# A minibinder at the strand edge of a DUF6314 protein

An arginine flanked by aromatic side chains marks this site on a DUF6314 family protein from Planktotalea sp. The starting design, a 67-residue minibinder, lays a helix and a loop near this arginine and pairs a strand with the target's. All structures and outcomes here come from computer prediction, with no laboratory measurement behind them.

Target, possibly one domain of the protein: MTVSTSNFLGHWQIERTIDDVLSQSGAVFAGTASISRNIPHWIYAEVGTLTMAGSKPMMAERQYLWRPDENGFDIFFSDERFFHRLTLSGQTQAAHWCDPDQYDVIYDFTDFPQWKSTWRVTGPRKNYVMHSMFSRA

Starting binder: MVTIEVDKAQLDRIDARFGPWAGGPARNFTLRSPDGLEIRVRARSANRAVVDVTPELAEAFRRFLAQ

Folding the sequences together gives this model.
Amino acid sequence: MTVSTSNFLGHWQIERTIDDVLSQSGAVFAGTASISRNIPHWIYAEVGTLTMAGSKPMMAERQYLWRPDENGFDIFFSDERFFHRLTLSGQTQAAHWCDPDQYDVIYDFTDFPQWKSTWRVTGPRKNYVMHSMFSRA
Amino acid sequence: MVTIEVDKAQLDRIDARFGPWAGGPARNFTLRSPDGLEIRVRARSANRAVVDVTPELAEAFRRFLAQ
């Protein structure tokens, strides 16, 4: 019944939509993520195809560092600055202030191993929502 | 690759251009076109980043940063 941090190891398929309120346009991303053990931290790496409305598709990659504990993950940028915490509890919330922008996330693990994140990002030049669905690859 | 150091204002401008896909602050990512043009952003701190671009993009990217 309980989802543990080790259940995240391996490969995930990602389907993502991005709705940009400011430009009234969107983008889709389809790809994969891998979450792998490493010392001193696990590595989250995603790669896929990003297609913005009216544009040719591009390959996109990004990485984060994930550090597990009893109840979830602390998530860091590649330079080890703290980003936010993912708590393994049905549906959870976190936030990050990255001056001048606010990043808010809701995670939903209720249908694990399918899981979702929803980011809402607001700032002087940003107003978008990003929905991501993860499933086993 | 041409390496360009950017400050926070420049990084915010980069983030605004590429932000919709970012899932978080767009400070650690790579985009690569089918014809091999590439931009790679690597944050060093909250206010500094290093950007690597293919040489073909360097002049246009510097103009973009100067706006």

Each round modifies the incumbent, the best design so far, and its replacements carry forward only if the variant takes over. Replaced residues belong to the binder, and their contact partners to the target.

## The paired strand and central loop

Round 1 combines p.Asn28Ser and p.Arg32His. Asn28 rests against Ser78, while Arg32 contacts Met59 and pairs with its backbone. The variant is predicted to associate less readily than the incumbent. Ser28 hydrogen-bonds to Ser78 and His32 keeps the pairing, but binder Gly19 loses its backbone hydrogen bond to Tyr128, which may contribute.

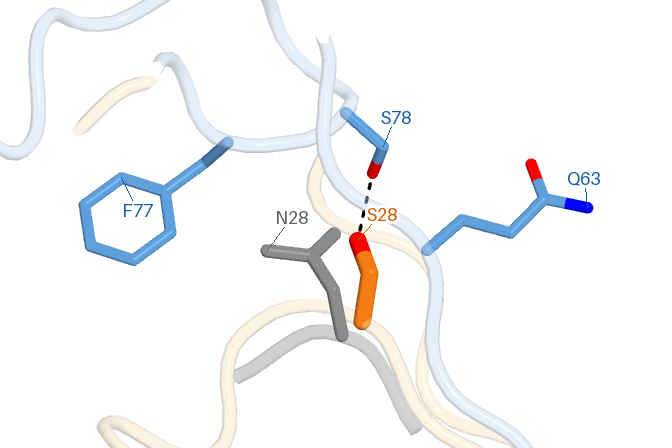
Position 28 in p.Asn28Ser near Gln63, Phe77 and Ser78, with the old side chain gray, the new one orange and target residues blue. Each close-up shows one of several predicted models, with close polar atoms joined by dashes; a bond that most other predictions lack is treated as absent in the text.

Round 2 introduces p.Arg27Met and p.Ala43Leu, at loop and strand residues that graze Arg81 and Asp79, respectively. The computed effect on binding is unfavorable. Met27 meets Phe77 and Leu43 meets Asp79. Nonpolar side chains may be poor company for this charged part of the target.

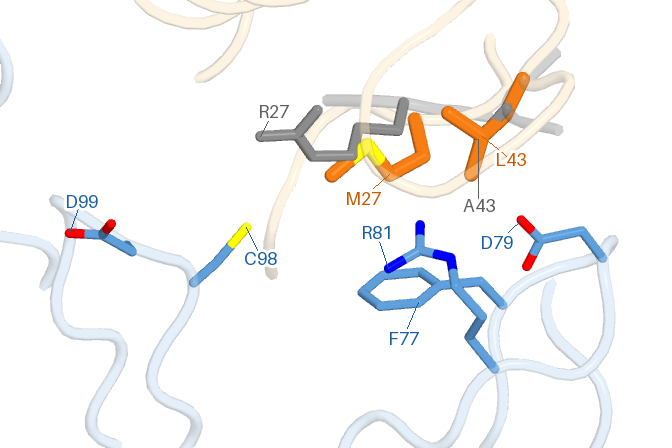
The replacements p.Arg27Met and p.Ala43Leu near Phe77, Asp79 and Arg81.

Round 3 tests p.Pro25Tyr and p.Phe29Gln. Pro25 sits against the aromatic patch of Phe77, Phe83 and Tyr103, while Phe29 brushes Glu61 and Arg62. The binder is predicted to engage far less tightly than the incumbent. It cannot be placed reliably, perhaps because the loop needs proline's compact, rigid ring.

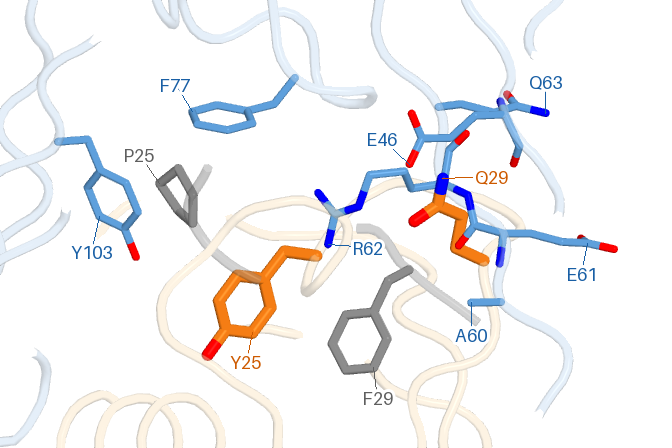
The p.Pro25Tyr and p.Phe29Gln variant overlaid on the earlier pose, near Glu61, Arg62, Phe77 and Tyr103.

Round 4 makes p.Gly19Ile, p.Pro20Val, p.Gly24Tyr and p.Ala46Asn. In the first helix, Gly19 hydrogen-bonds to Tyr128 through its backbone and Pro20 skims Ile18, Asp20 and Tyr128. Gly24 lightly contacts Tyr64, Tyr103 and Tyr128, and Ala46 grazes Arg81. In modelled binding, this is a step backward.

Ile19 and Val20 lean on Tyr128, Asn46 hydrogen-bonds to Arg81, and Tyr24 bonds to Arg62 while reaching Tyr64, Phe83, Trp119 and Met130. Binder Ala16 loses Arg125. Removing glycines and a proline may cost more in backbone geometry than the new contacts return.

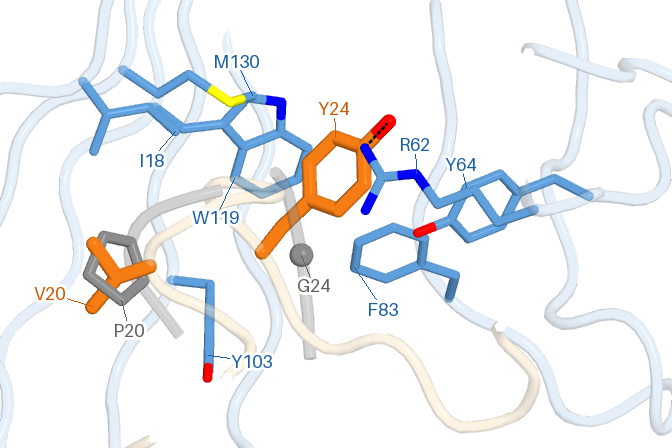
The replacements p.Gly24Tyr and p.Pro20Val near Ile18, Arg62, Tyr64, Phe83 and Trp119.

## The Lys56 end of the interface

Round 5 pairs p.Phe18Leu in the first helix with p.Asp35Glu in a loop. Neither original residue has a lasting target contact. Predicted affinity rises, and the variant becomes the incumbent. Leu18 stays off the target, but Glu35 forms a salt bridge with Lys56, plausibly through its longer reach. Binder Trp21 also trades Leu50 for Asp20, and the backbone of binder Gly24 bonds to Arg62, so credit cannot be assigned.

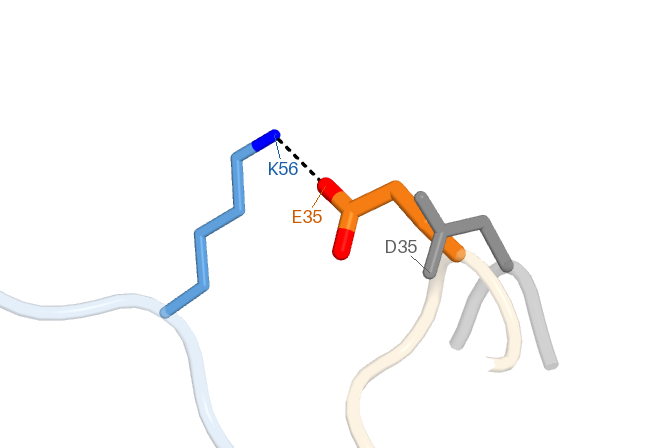
The replacement p.Asp35Glu beside Lys56.

Round 6 applies p.Asn28Ala and p.Glu35Arg to the residues contacting Ser78 and Lys56. The variant is expected to associate less readily than the incumbent. Ala28 only skims Arg62, Gln63 and Ser78, and Arg35 holds no partner. Both the shortened side chain and a positive charge near lysine are plausible costs.

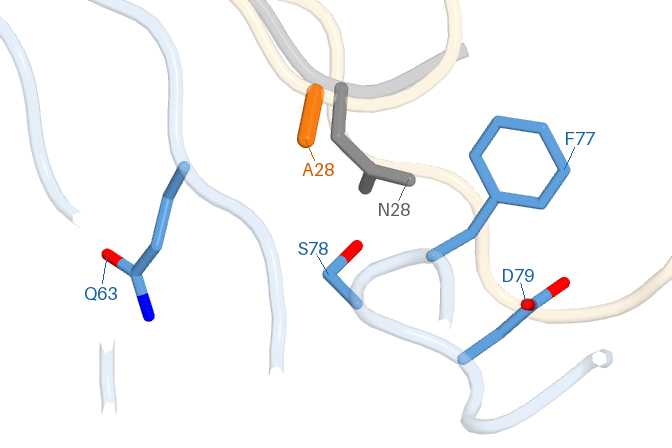
The replacement p.Asn28Ala near Gln63, Phe77, Ser78 and Asp79.

Round 7 brings p.Leu11Trp, p.Leu31His, p.Pro34Asp and p.Leu57Ile. Leu31 contacts Ala60 and Pro34 contacts Pro57, while the two helical leucines have no stable partner. The predicted effect on binding is favorable, and all four replacements enter the incumbent.

His31 spans Met58 and Ala60, Asp34 brushes Lys56 and Pro57, and Trp11 and Ile57 remain off the target. Binder Arg27 gains a salt bridge to Asp79, which binder Ala43 now also contacts. Broader strand packing and the new charge pair may both help.

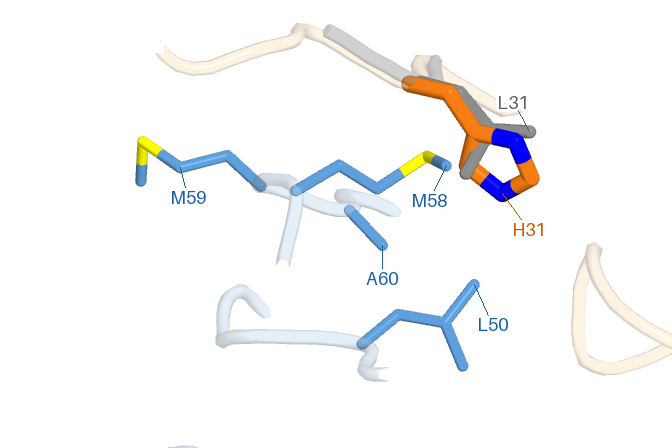
The replacement p.Leu31His near Leu50, Met58, Met59 and Ala60.

## The aromatic patch and Asp79

Round 8 combines p.Ala22Pro, p.Arg27Leu, p.His31Trp and p.Arg32Val. The Ala22 backbone bonds to Arg62, and Arg27 lies against Phe77 and pairs with Asp79, close to the like-charged Arg81. His31 covers Met58 and Ala60, and Arg32 pairs with Met59. The binder is modelled to engage far less tightly than the incumbent. No dependable arrangement emerges. Proline may distort the helix end and leucine cannot form the salt bridge, but the causes are inseparable.

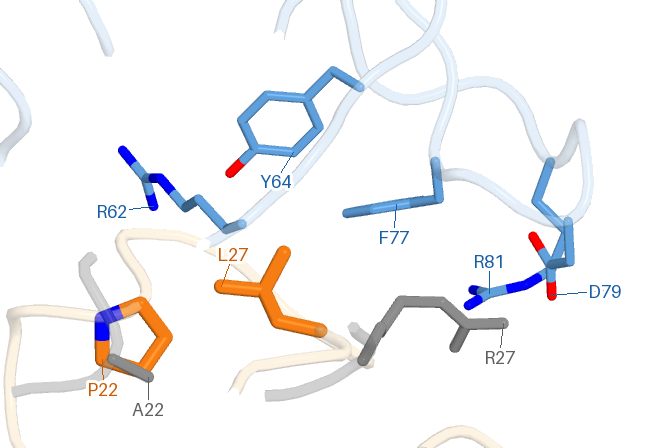
The replacements p.Arg27Leu and p.Ala22Pro near Arg62, Phe77, Asp79 and Arg81.

Round 9 tests p.Pro25Met and p.Arg27Tyr. Pro25 occupies the aromatic patch and now bonds to Arg62 through its backbone, while Arg27 links Phe77 and Asp79. For predicted binding, this is a large step backward. The binder's position is uncertain, probably reflecting a looser loop, the missing charge, or both.

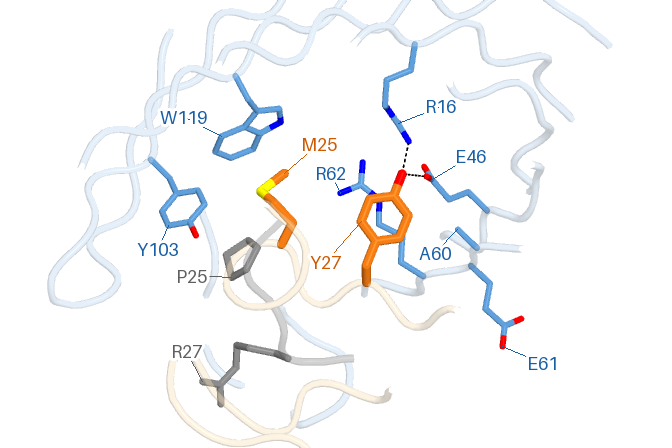
The replacements p.Pro25Met and p.Arg27Tyr near Glu46, Glu61, Arg62 and Tyr103.

Round 10 makes p.Asp15Glu, p.Pro25Glu, p.Asp34Glu and p.Ala43Val. Asp15 forms a salt bridge with Lys126 near the like-charged Asp101. Pro25 fills the patch, Asp34 grazes Lys56 and Pro57, and Ala43 contacts Asp79. Computed affinity falls steeply, and no credible complex results. A carboxylate among aromatic rings is the likeliest liability, since the other replacements are chemically mild.

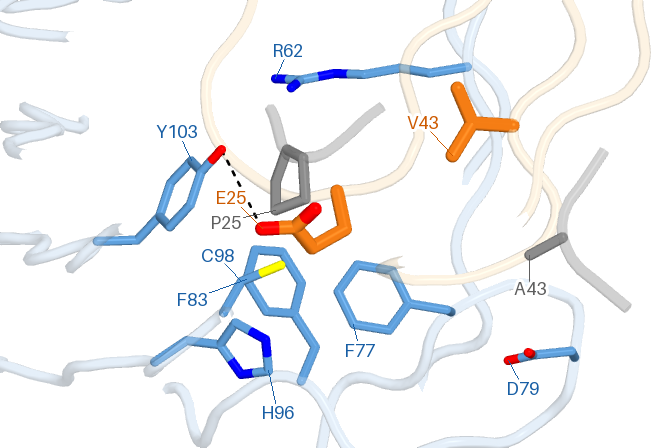
The replacements p.Pro25Glu and p.Ala43Val near Phe77, Asp79, Phe83 and Tyr103.

## The periphery and the strand edge

Round 11 introduces p.Gln10Glu in the first helix and p.Asp52Tyr in the fourth strand, where neither residue maintains a target contact. The variant is predicted to associate more readily than the incumbent and succeeds it. Neither new side chain engages the target, so direct contacts do not explain the gain. Elsewhere in the binder, Asn28 gains a hydrogen bond to Ser78, Thr30 settles against Glu61, and Gly23 takes over from Pro25 in bonding to Arg62. The effect may be indirect.

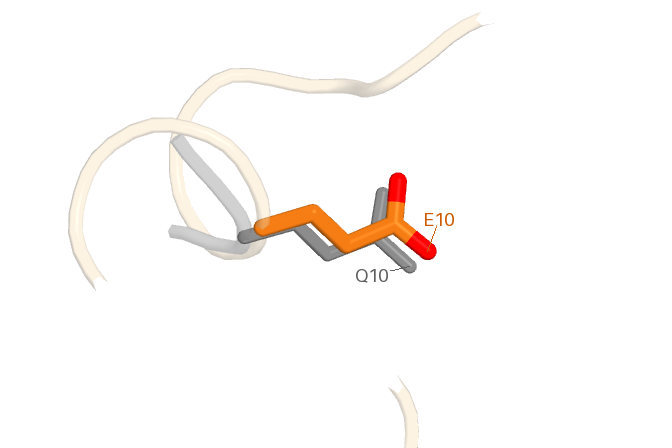
The replacement p.Gln10Glu, with no target residue near enough to draw.

Round 12 pairs p.Gly24Ala with p.Thr30Asn. Gly24 skims Arg62, Tyr103 and Tyr128, while Thr30 lies against Glu61 with backbone pairing and further hydrogen bonding. The computed effect on binding is strongly unfavorable. Asn30 preserves these interactions, Ala24 reaches Phe83 and Trp119, and binder Phe29 meets Arg62, so the contacts leave the loss unexplained. The loop may need glycine's backbone freedom, or the strand may prefer β-branched threonine.

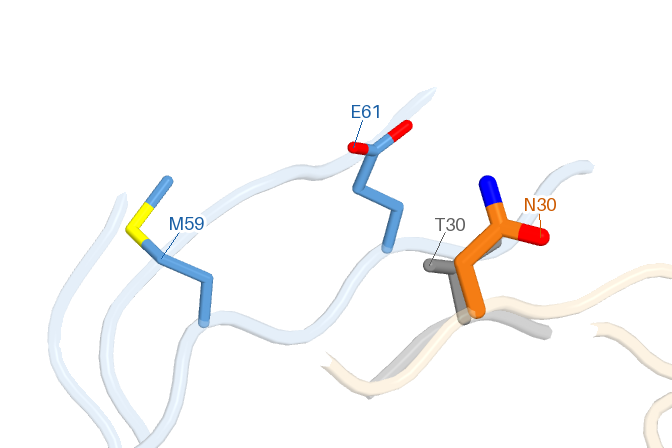
The replacement p.Thr30Asn beside Met59 and Glu61.

Round 13 applies p.Asn28His and p.Phe29Met. Asn28 hydrogen-bonds and nestles against Ser78, and Phe29 brushes Glu61 and Arg62. The binder is expected to engage far less tightly than the incumbent. His28 keeps Ser78 and adds Gln63, while Met29 remains marginal. Binder Lys8 gains a bond to the Asp99 backbone, and binder Trp21 loses Asp20. These shifts hardly explain so large a drop, though Phe29 may support the binder's own fold.

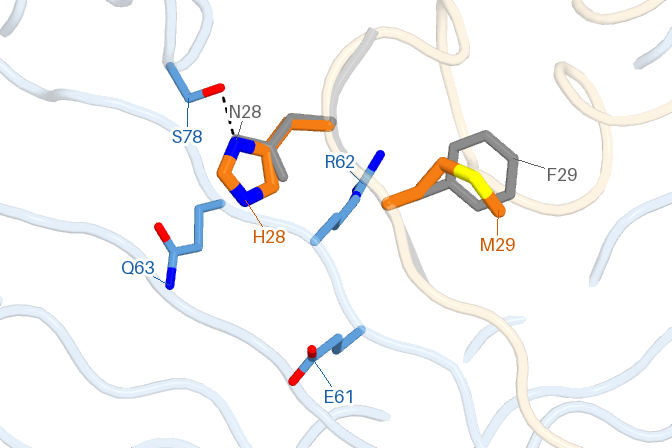
The replacements p.Asn28His and p.Phe29Met near Glu61, Arg62, Gln63 and Ser78.

## The central loop and its flanks

Round 14 tests p.Pro25Val and p.Asn28Tyr, at the residues facing the aromatic patch and Ser78. In modelled binding, this is a major step backward. The prediction cannot settle on a placement. Valine is small and nonpolar but lacks proline's backbone constraint, and tyrosine may crowd Ser78.

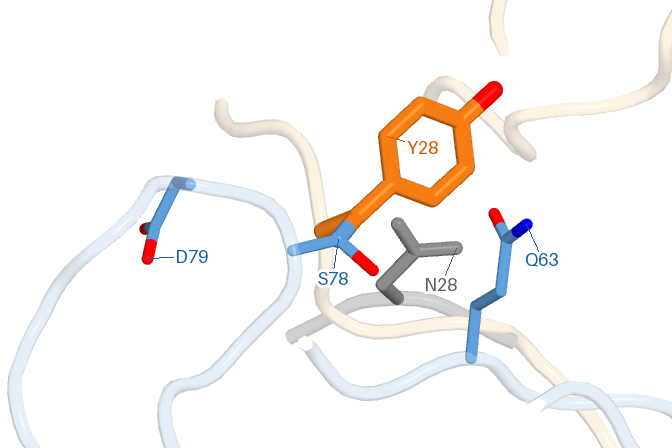
The replacement p.Asn28Tyr near Gln63, Ser78 and Asp79.

Round 15 combines p.Pro25Phe and p.Thr30Val, replacing the patch contact and the polar partner of Glu61. Predicted affinity falls sharply, leaving no trustworthy geometry. Phenylalanine may be unable to reproduce proline's fit, and valine keeps threonine's shape but lacks its hydroxyl.

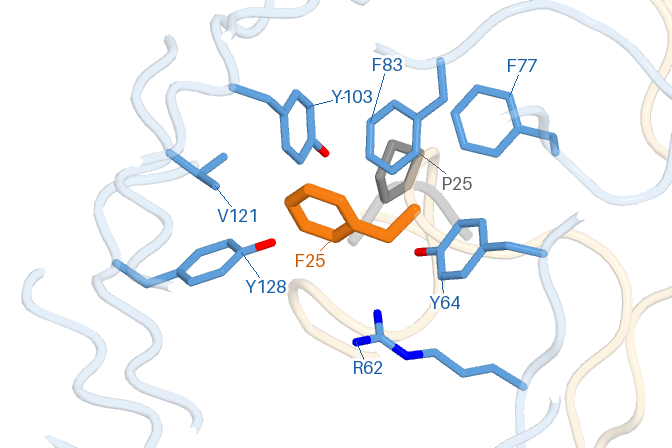
The p.Pro25Phe side chain overlaid on the earlier pose, near Tyr64, Phe77, Phe83 and Tyr103.

Round 16 makes p.Asp15Leu and p.Arg27Phe, at the salt-bridge partners of Lys126 and Asp79. The variant is predicted to associate far less readily than the incumbent. Its docking is unresolved, plausibly because neither nonpolar side chain can pair with a charge.

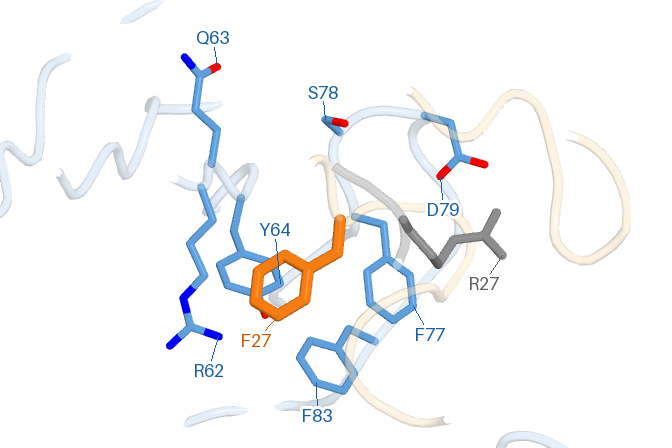
The p.Arg27Phe side chain overlaid on the earlier pose, near Arg62, Phe77, Ser78 and Asp79.

## What the target asks of a binder

The best design is the round 11 variant, which also carries the replacements from rounds 5 and 7. Its interface is confidently modelled, and its predicted binding far exceeds the starting design's.

Final binder: MVTIEVDKAEWDRIDARLGPWAGGPARNFTHRSDEGLEIRVRARSANRAVVYVTPEIAEAFRRFLAQ

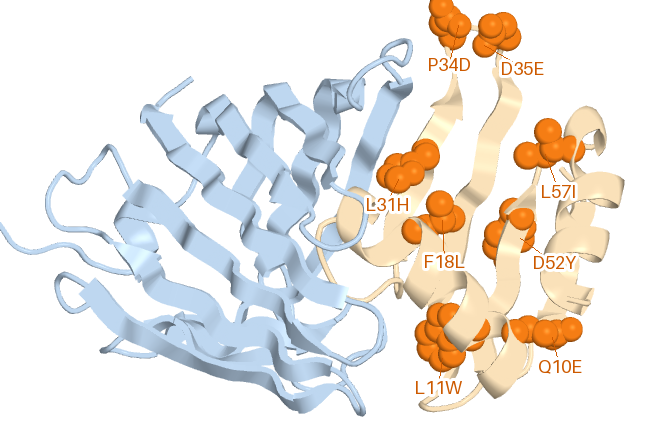
The final complex, with the target pale blue, the binder pale orange and side chains that differ from the start as orange spheres.

Because replacements always come in groups, each preference is an inference. The predictions favor a compact, rigid binder Pro25 against target Phe77, Phe83 and Tyr103, preceded by glycines, with Gly23 bonding to target Arg62. Every variant lacking Pro25 fares far worse. In the first helix, binder Pro20 meets Tyr128, and binder Trp21, never varied, covers a surface including Ile18 and Met52.

Along the paired strand, the predictions favor modest polar side chains, binder Asn28 at Ser78 and Thr30 at Glu61, followed by His31 over Met58 and Ala60 and Arg32 along Met59. They also favor complementary charges: binder Asp15, Arg27 and Glu35 opposite target Lys126, Asp79 and Lys56, with a small binder Ala43 beside Asp79.

They argue against replacing Pro25, adding a side chain at Gly24, enlarging Asn28, or removing or reversing those charges. Extra contacts alone do not ensure better predicted binding.